# Side-chain replacements in a nanobody against a phage tail assembly chaperone

Target, a tail assembly chaperone from unclassified Caudoviricetes: MAKDKAKKKKTFTRKGVKRYGMVEFTTPIYEESFVFPATKHLSQKIAMSLDEGKFKVLYDWLRDAGVTEEEIEAFAALDGEETREFMEAWGAGQVATLPKS

Starting nanobody: QVQLQESGGGLVQAGGSLKLSCTASGLIENINAMGWFRQIARKKREFVASIKSISGKINYLDSVKGRFIISRDDAKNTLYLQMNSLKPEDTAVYYCAAGLSFYGADDEKDYKYWGQGTQVTVSS

A model of the two together, with the target as the first chain:
């Protein structure tokens, strides 16, 4: 049996638990409120992806942060002007208690 | 609520330079973009330059590219606009703006908070 001499792959592990502060906000488009991570938690990877017009990384991050598929689908359905209003409401959102379910 | 205070405007000869400053205070942790706009007399307010908070992406109006430099000092919560090789057509009231959206940064509609404006006058 030949043992591979390749170097051990370096991985990076956070020293602590990443916790997202969540905000709650409403929009004029939907009666329901949204609970999203505060925008200050956006990574450089997401911000650069959005500069290229690619939203998939943002949606994946929202899923990982516990945002429901219903909320993500509602957000993804918006046109350009509605998206601008949504983003403004998100940025102005109030600190929320994490959902208990 | 975010408050913005501009300074650094004034009268300058064509070919000269000015540096504008804009200090942000209040709930500034939610600002995702900052920019400069200008109001030339009897015209609509136009975009000049922007910088996004997280990615650091910078955009300029084509006519100022290479002459104006936008920058930030995050420790001081201050946005700058270094204006070089000034021309009489740069004469305007310059406004600092801050936006909560990270969707765009080049349109007036992307910004929620605005300063009072500072006059820049470039004489020939």
């Amino acid at each position: 049996m030949a043992k591979d001499k390749a170097k051990k792959k370096k991985t990076f592990t956070r020293k602590g638990v990443k916790r997202y502060g969540m905000v709650e906000f409403t929009t004029p488009i939907y009666e329901e409120s949204f609970v999203f991570p505060a925008t200050k938690h956006l990574s450089q990877k997401i911000a650069m992806s959005l500069d290229e017009g690619k939203f998939k990384v943002l949606y994946d991050w929202l899923r990982d942060a516990g945002v429901t598929e219903e909320e993500i689908e509602a957000f993804a359905a918006l046109d350009g002007e509605e998206t601008r209003e949504f983003m403004e409401a998100w940025g102005a959102g109030q600190v929320a208690t994490l959902p208990k379910s | 609520q975010v408050q913005l205070q501009e300074s650094g405007g004034g009268l300058v000869q064509a070919g000269g330079s000015l540096k504008l400053s804009c200090t942000a205070s209040g709930l500034i942790e939610n600002i995702n973009a900052m920019g400069w706009f200008r109001q030339i007399a009897r015209k609509k307010r136009e975009f000049v330059a922007s910088i996004k908070s997280i990615s650091g992406k910078i955009n300029y109006l084509d006519s100022v590219k290479g002459r104006f430099i936008i920058s930030r000092d995050d420790a001081k919560n201050t946005l700058y606009l270094q204006m070089n090789s000034l021309k009489p057509e740069d004469t305007a009231v310059y406004y600092c703006a801050a936006g909560l959206s990270f969707y765009g940064a080049d349109d007036e509609k992307d910004y929620k908070y605005w300063g009072q404006g500072t006059q820049v006058t470039v004489s020939s």

The site was mostly helical. Target residues L42, L50, F55 and M87 formed a hydrophobic patch, with D51 and E88 among the charged groups around it. The nanobody's CDR3 covered this patch, CDR2 lay along target Q44 to D51, and CDR1 reached target K40 and G91. Numbering is sequential along each chain and follows no antibody scheme.

All structures and binding changes here were computed, and none was measured.

## The hydrophobic patch and its edges

Trial 1 made the replacement F102M in CDR3, where the phenylalanine had rested against target T39, L42, L50 and M87. Predicted binding was essentially unchanged, and the starting design was kept. Methionine gave up L50 but reached W90, suggesting that a flexible hydrophobic chain could stand in for the ring.

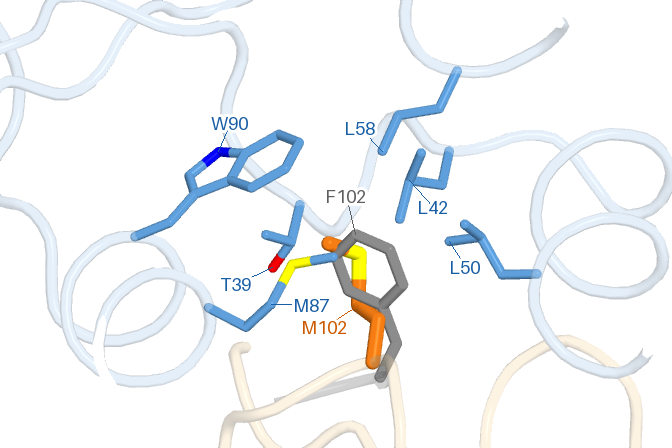
F102M with target T39, L42, L50, M87 and W90, with the old side chain in gray, the new in orange and the target in blue. In every panel, a dashed line is a polar contact in that particular model; the text counts only contacts that most of the models share.

Trial 2 combined K57H, L100N and K109Y. Binder K57 had touched target D51, L100 had covered G91 and A92, and K109 had paired with E81 while touching R84. The modelled interface deteriorated. No reliable pose emerged, so the lost positive charges and the added polarity at 100 could not be assessed separately.

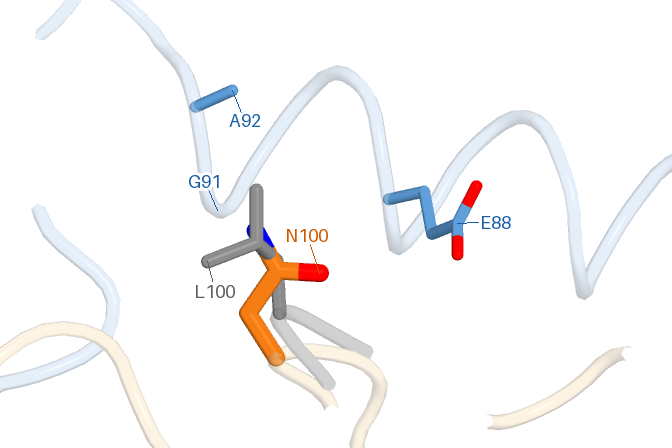
L100N beside target E88, G91 and A92.

Trial 3 paired F102Q, in the hydrophobic patch, with D110K, where the aspartate had only grazed target R84. Predicted binding was weaker. The binder's placement became uncertain; an amide among nonpolar residues and a lysine near an arginine were both plausible costs.

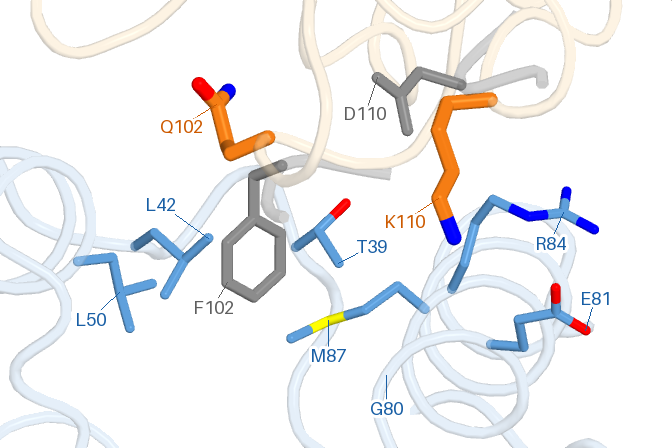
F102Q and D110K, laid onto the earlier pose, near target L42, L50, R84 and M87.

Trial 4 introduced S55G, L100N and Y103L. Binder S55 had touched target A47 and M48 and hydrogen-bonded to D51, L100 had covered G91 and A92, and Y103 had met F55, T83 and M87. The calculation disfavored the set and gave no dependable pose. L100N had now appeared in two weaker variants, though never alone.

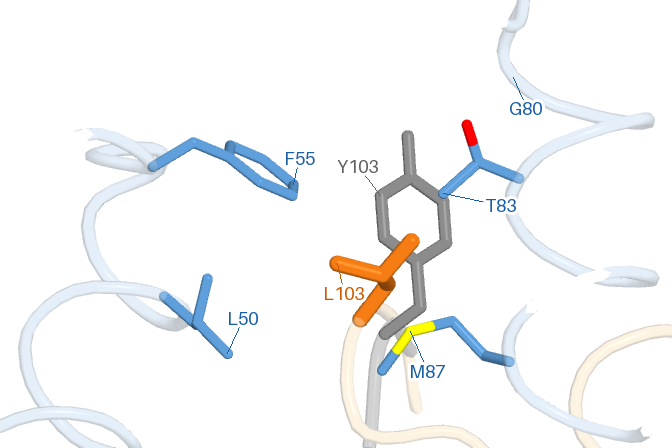
Y103L among target L50, F55, T83 and M87.

In trial 5, S101A and Y103F each removed a hydroxyl from a residue touching target M87. The pair was expected to hurt binding. Either hydroxyl might have supported the loop's shape, but without a trustworthy pose the cause stayed open.

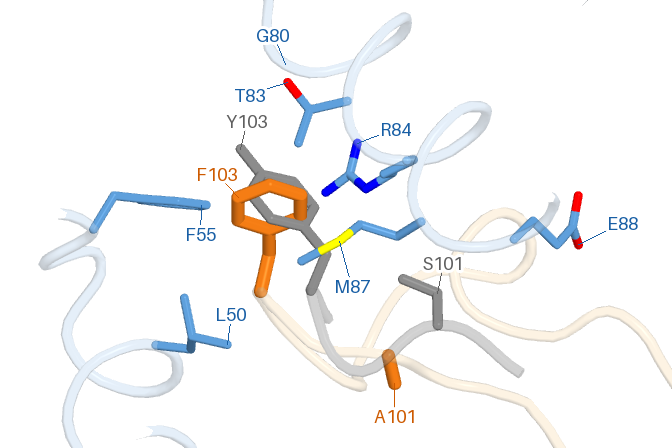
Y103F and S101A near target F55, T83, M87 and E88.

## CDR1 and CDR2 along target K40 to E52

Trial 6 tested E29F and I54V. Binder E29 had formed a salt bridge with target K40, and I54 had leaned on L42, Q44 and A47. Predicted binding stayed about level, so the starting design remained the best so far. The pose shifted: F29 met Q44, while V54 moved to M48, D51 and E52. Binder N30 traded its hydrogen bond to the G91 backbone for one to the T39 backbone, and such exchanges may have offset the losses.

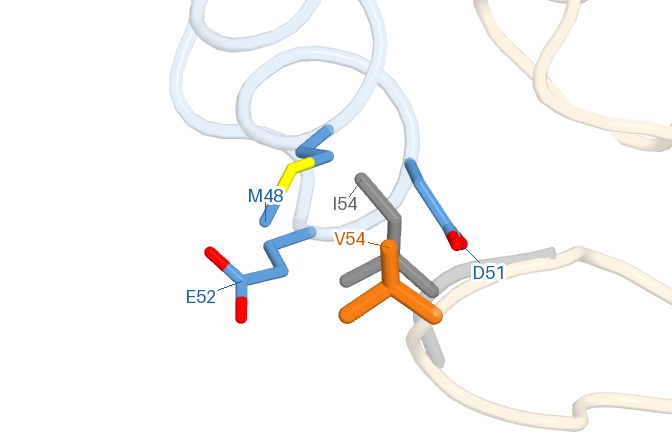
I54V, with the old binder laid onto the new pose, beside target M48, D51 and E52.

## The helix carrying target E88 and G91

Trial 7 brought together G99S, L100Y and K109R. Binder G99 had lacked a steady contact, L100 had covered target G91 and A92, and K109 had bridged to E81. Predicted binding was much stronger, and all three replacements entered the best design so far.

S99 hydrogen-bonded to target E88, as did the backbones of Y100 and S101, and Y100 lay across E88, G91 and A92. R109 lost the salt bridge and only brushed R84. The gain probably arose around E88 and G91, where glycine's lack of a side chain lets a ring approach closely, but this trial isolated no single replacement.

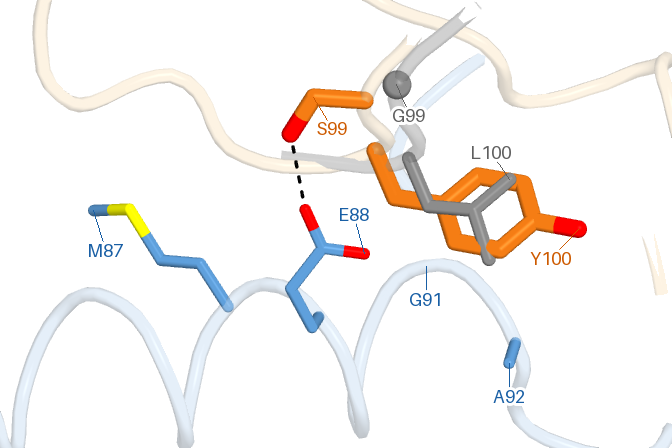
L100Y and G99S against target M87, E88, G91 and A92.

Trial 8 combined K52L and S101T, at the binder's salt bridge to target D51 and one of its backbone hydrogen bonds to E88. The modelled interface deteriorated. Both new residues made only glancing contact, and binder S55 and K57 also lost D51. Losing polar anchors on both sides of the patch was a likely explanation.

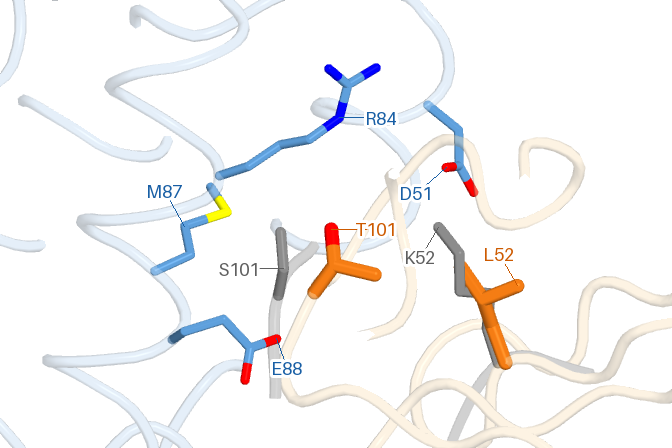
S101T and K52L near target D51, M87 and E88.

Trial 9 made Y100V alone, replacing the ring that spanned target E88, G91 and A92. Predicted binding was reduced. Valine touched only G91, the backbone bond to E88 disappeared, and CDR1 lost its bonds to K40 and G91. The short, branched side chain apparently covered too little of the helix.

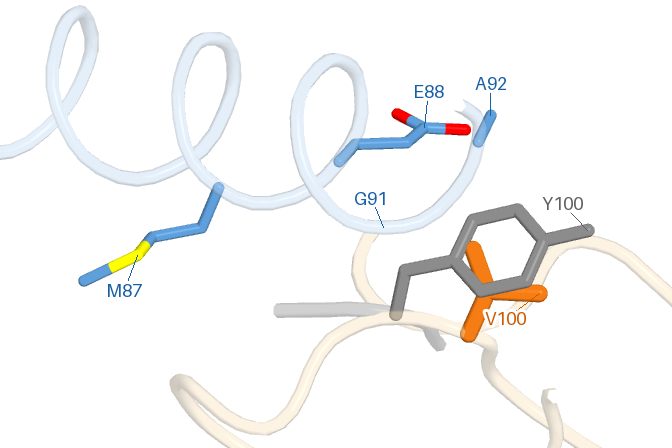
Y100V beside target E88, G91 and A92.

Trial 10 changed Y100P, F102W and Y103F together. Binder Y100 had bonded to target E88, F102 had filled the hydrophobic patch, and Y103 had by now settled against G80 and R84. The calculation strongly disfavored this variant, leaving its pose unresolved. Proline has no backbone NH to offer E88, and tryptophan may have crowded the patch.

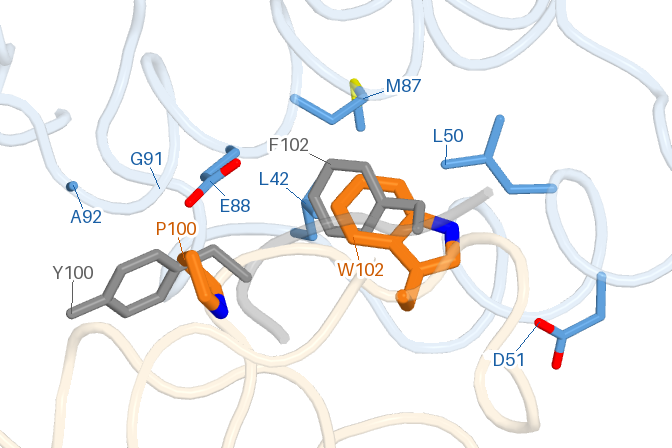
F102W and Y100P near target L42, L50, M87, E88 and G91.

## CDR1 and the rim of the site

Trial 11 paired N30L with K112Y. Binder N30 had hydrogen-bonded to the backbone of target G91, and K112 had rested on E88. Predicted binding was far weaker. No credible pose was available, but leucine's side chain cannot make that bond, and tyrosine removed a positive charge beside E88; either could have mattered.

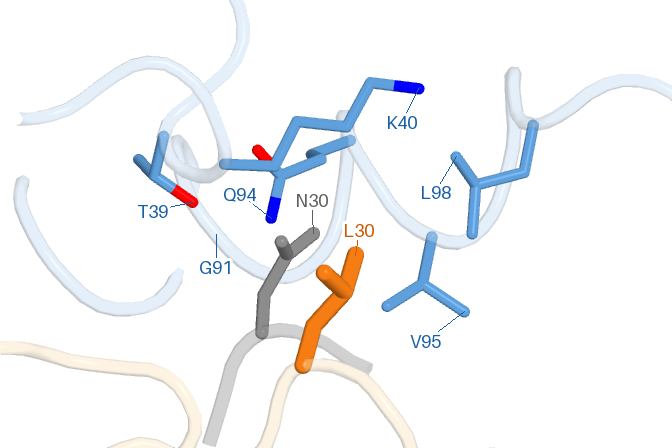
N30L near target T39, K40 and G91.

Trial 12 tried N30D and I54V, at the binder's bond to target G91 and its contact with L42, Q44 and A47. The replacements were expected to hurt. D30 merely skimmed T39, K40 and G91, and V54 no longer reached L42. Unlike asparagine, aspartate cannot donate a hydrogen bond to a backbone carbonyl, which may explain part of the loss.

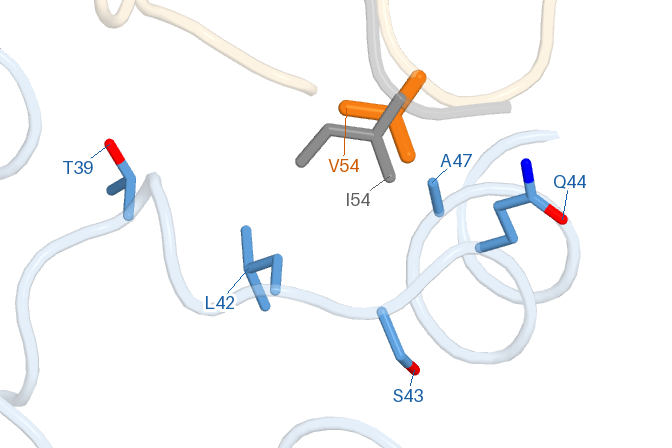
I54V beside target L42, Q44 and A47.

Trial 13 put leucine in two places, E29L and S55L. Binder E29 had paired with target K40, while S55 had touched A47 and M48 and bonded to D51. Predicted binding fell. L29 made no lasting contact and L55 met Q44 instead. Binder K57 gained a salt bridge to D51, which apparently did not repay the lost polar contacts.

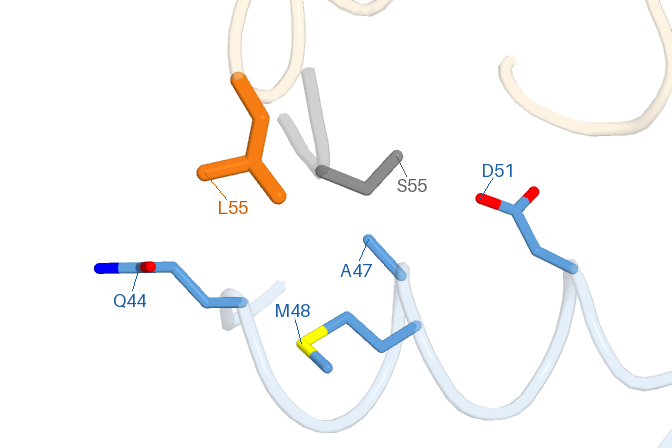
S55L near target Q44, A47, M48 and D51.

Trial 14 combined N30G, at the bond to target G91, with Y113H, where the tyrosine had scarcely reached E88. The calculation disfavored the pair. H113 gained a hydrogen bond to E88, but S101 lost its own, and G30 only grazed T39 and G91. All three replacements of N30 pointed toward a role for its amide, although each had a companion.

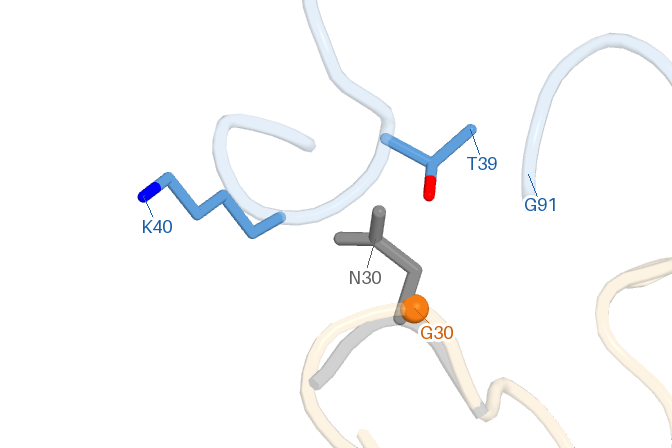
N30G beside target T39, K40 and G91.

## CDR3 positions 100 to 105

Trial 15 made Y100L, returning the residue over target E88, G91 and A92 to its starting identity. Predicted binding was weaker. Leucine kept the backbone bond and still covered G91 and A92, but lost the packing against E88, and binder E29 lost its salt bridge. Together with Y100V, this suggested that tyrosine's broad side chain itself contributed.

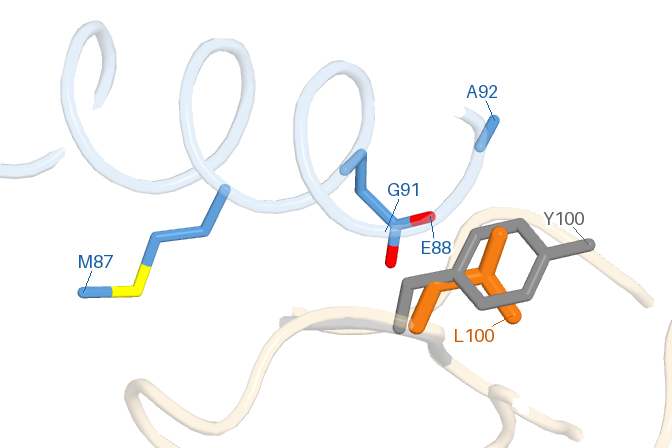
Y100L against target E88, G91 and A92.

Trial 16 paired I28V with Y103L. Binder I28 had made no steady contact, and Y103 had lain against target G80 and R84. The modelled interface improved, and both replacements joined the best design so far. V28 stayed clear of the target, while L103 met F55, T83 and M87. A better hydrophobic fit was the likely reason, though I28V could have acted indirectly. Y103L had also been in the weaker trial 4, with different companions and an earlier CDR3.

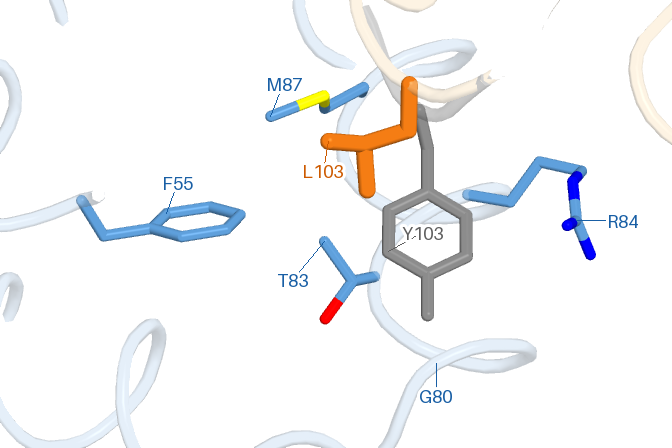
Y103L among target F55, G80, T83, R84 and M87.

Trial 17 made A105G, at a binder position with no consistent target contact. Predicted binding was improved, and the replacement was kept. Glycine made no steady contact either, so contacts did not explain the gain; extra backbone freedom may have helped CDR3 settle.

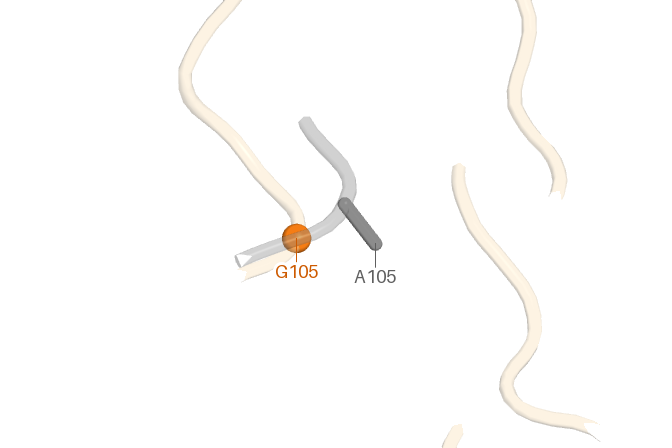
A105G, with no target residue close enough to be drawn.

## What the target wants from a binder

The best design overall carried I28V, G99S, L100Y, Y103L, A105G and K109R. Its interface was modelled with confidence, and its predicted binding was far stronger than at the start.

Final nanobody: QVQLQESGGGLVQAGGSLKLSCTASGLVENINAMGWFRQIARKKREFVASIKSISGKINYLDSVKGRFIISRDDAKNTLYLQMNSLKPEDTAVYYCAASYSFLGGDDERDYKYWGQGTQVTVSS

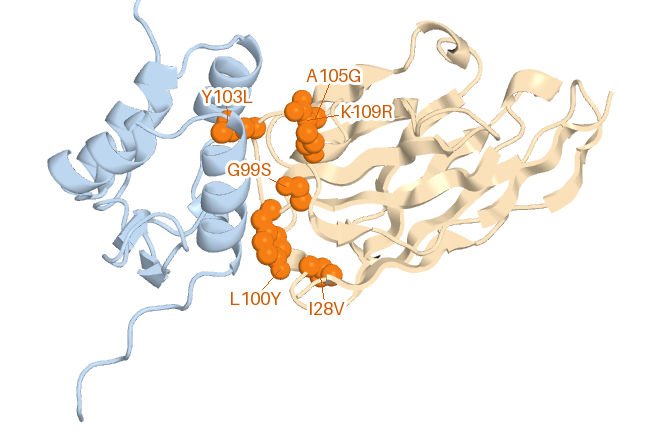
The final complex, with the target pale blue, the binder pale orange and the side chains that differ from the start as orange spheres.

The predictions favored a hydrophobic center: phenylalanine at binder 102, or about equally methionine, and leucine at 103, against target L42, L50, F55 and M87. Beside it they favored tyrosine at 100 across target E88, G91 and A92, with S99 hydrogen-bonding to E88, and glycine at 105 within the loop.

At the edges, the favored designs kept binder N30 bonded to target G91, K52 and S55 bonded to D51, and I54 against L42, Q44 and A47. Binder D110 finally paired with target R84, whereas R109 sat near that like charge and had no demonstrated benefit of its own.

The clearest thing to avoid was a smaller aliphatic residue at 100. With less certainty, because the replacements came in groups, the predictions also argued against proline or asparagine at 100, glutamine or tryptophan at 102, and removing the polar side chains at 30, 52 and 55.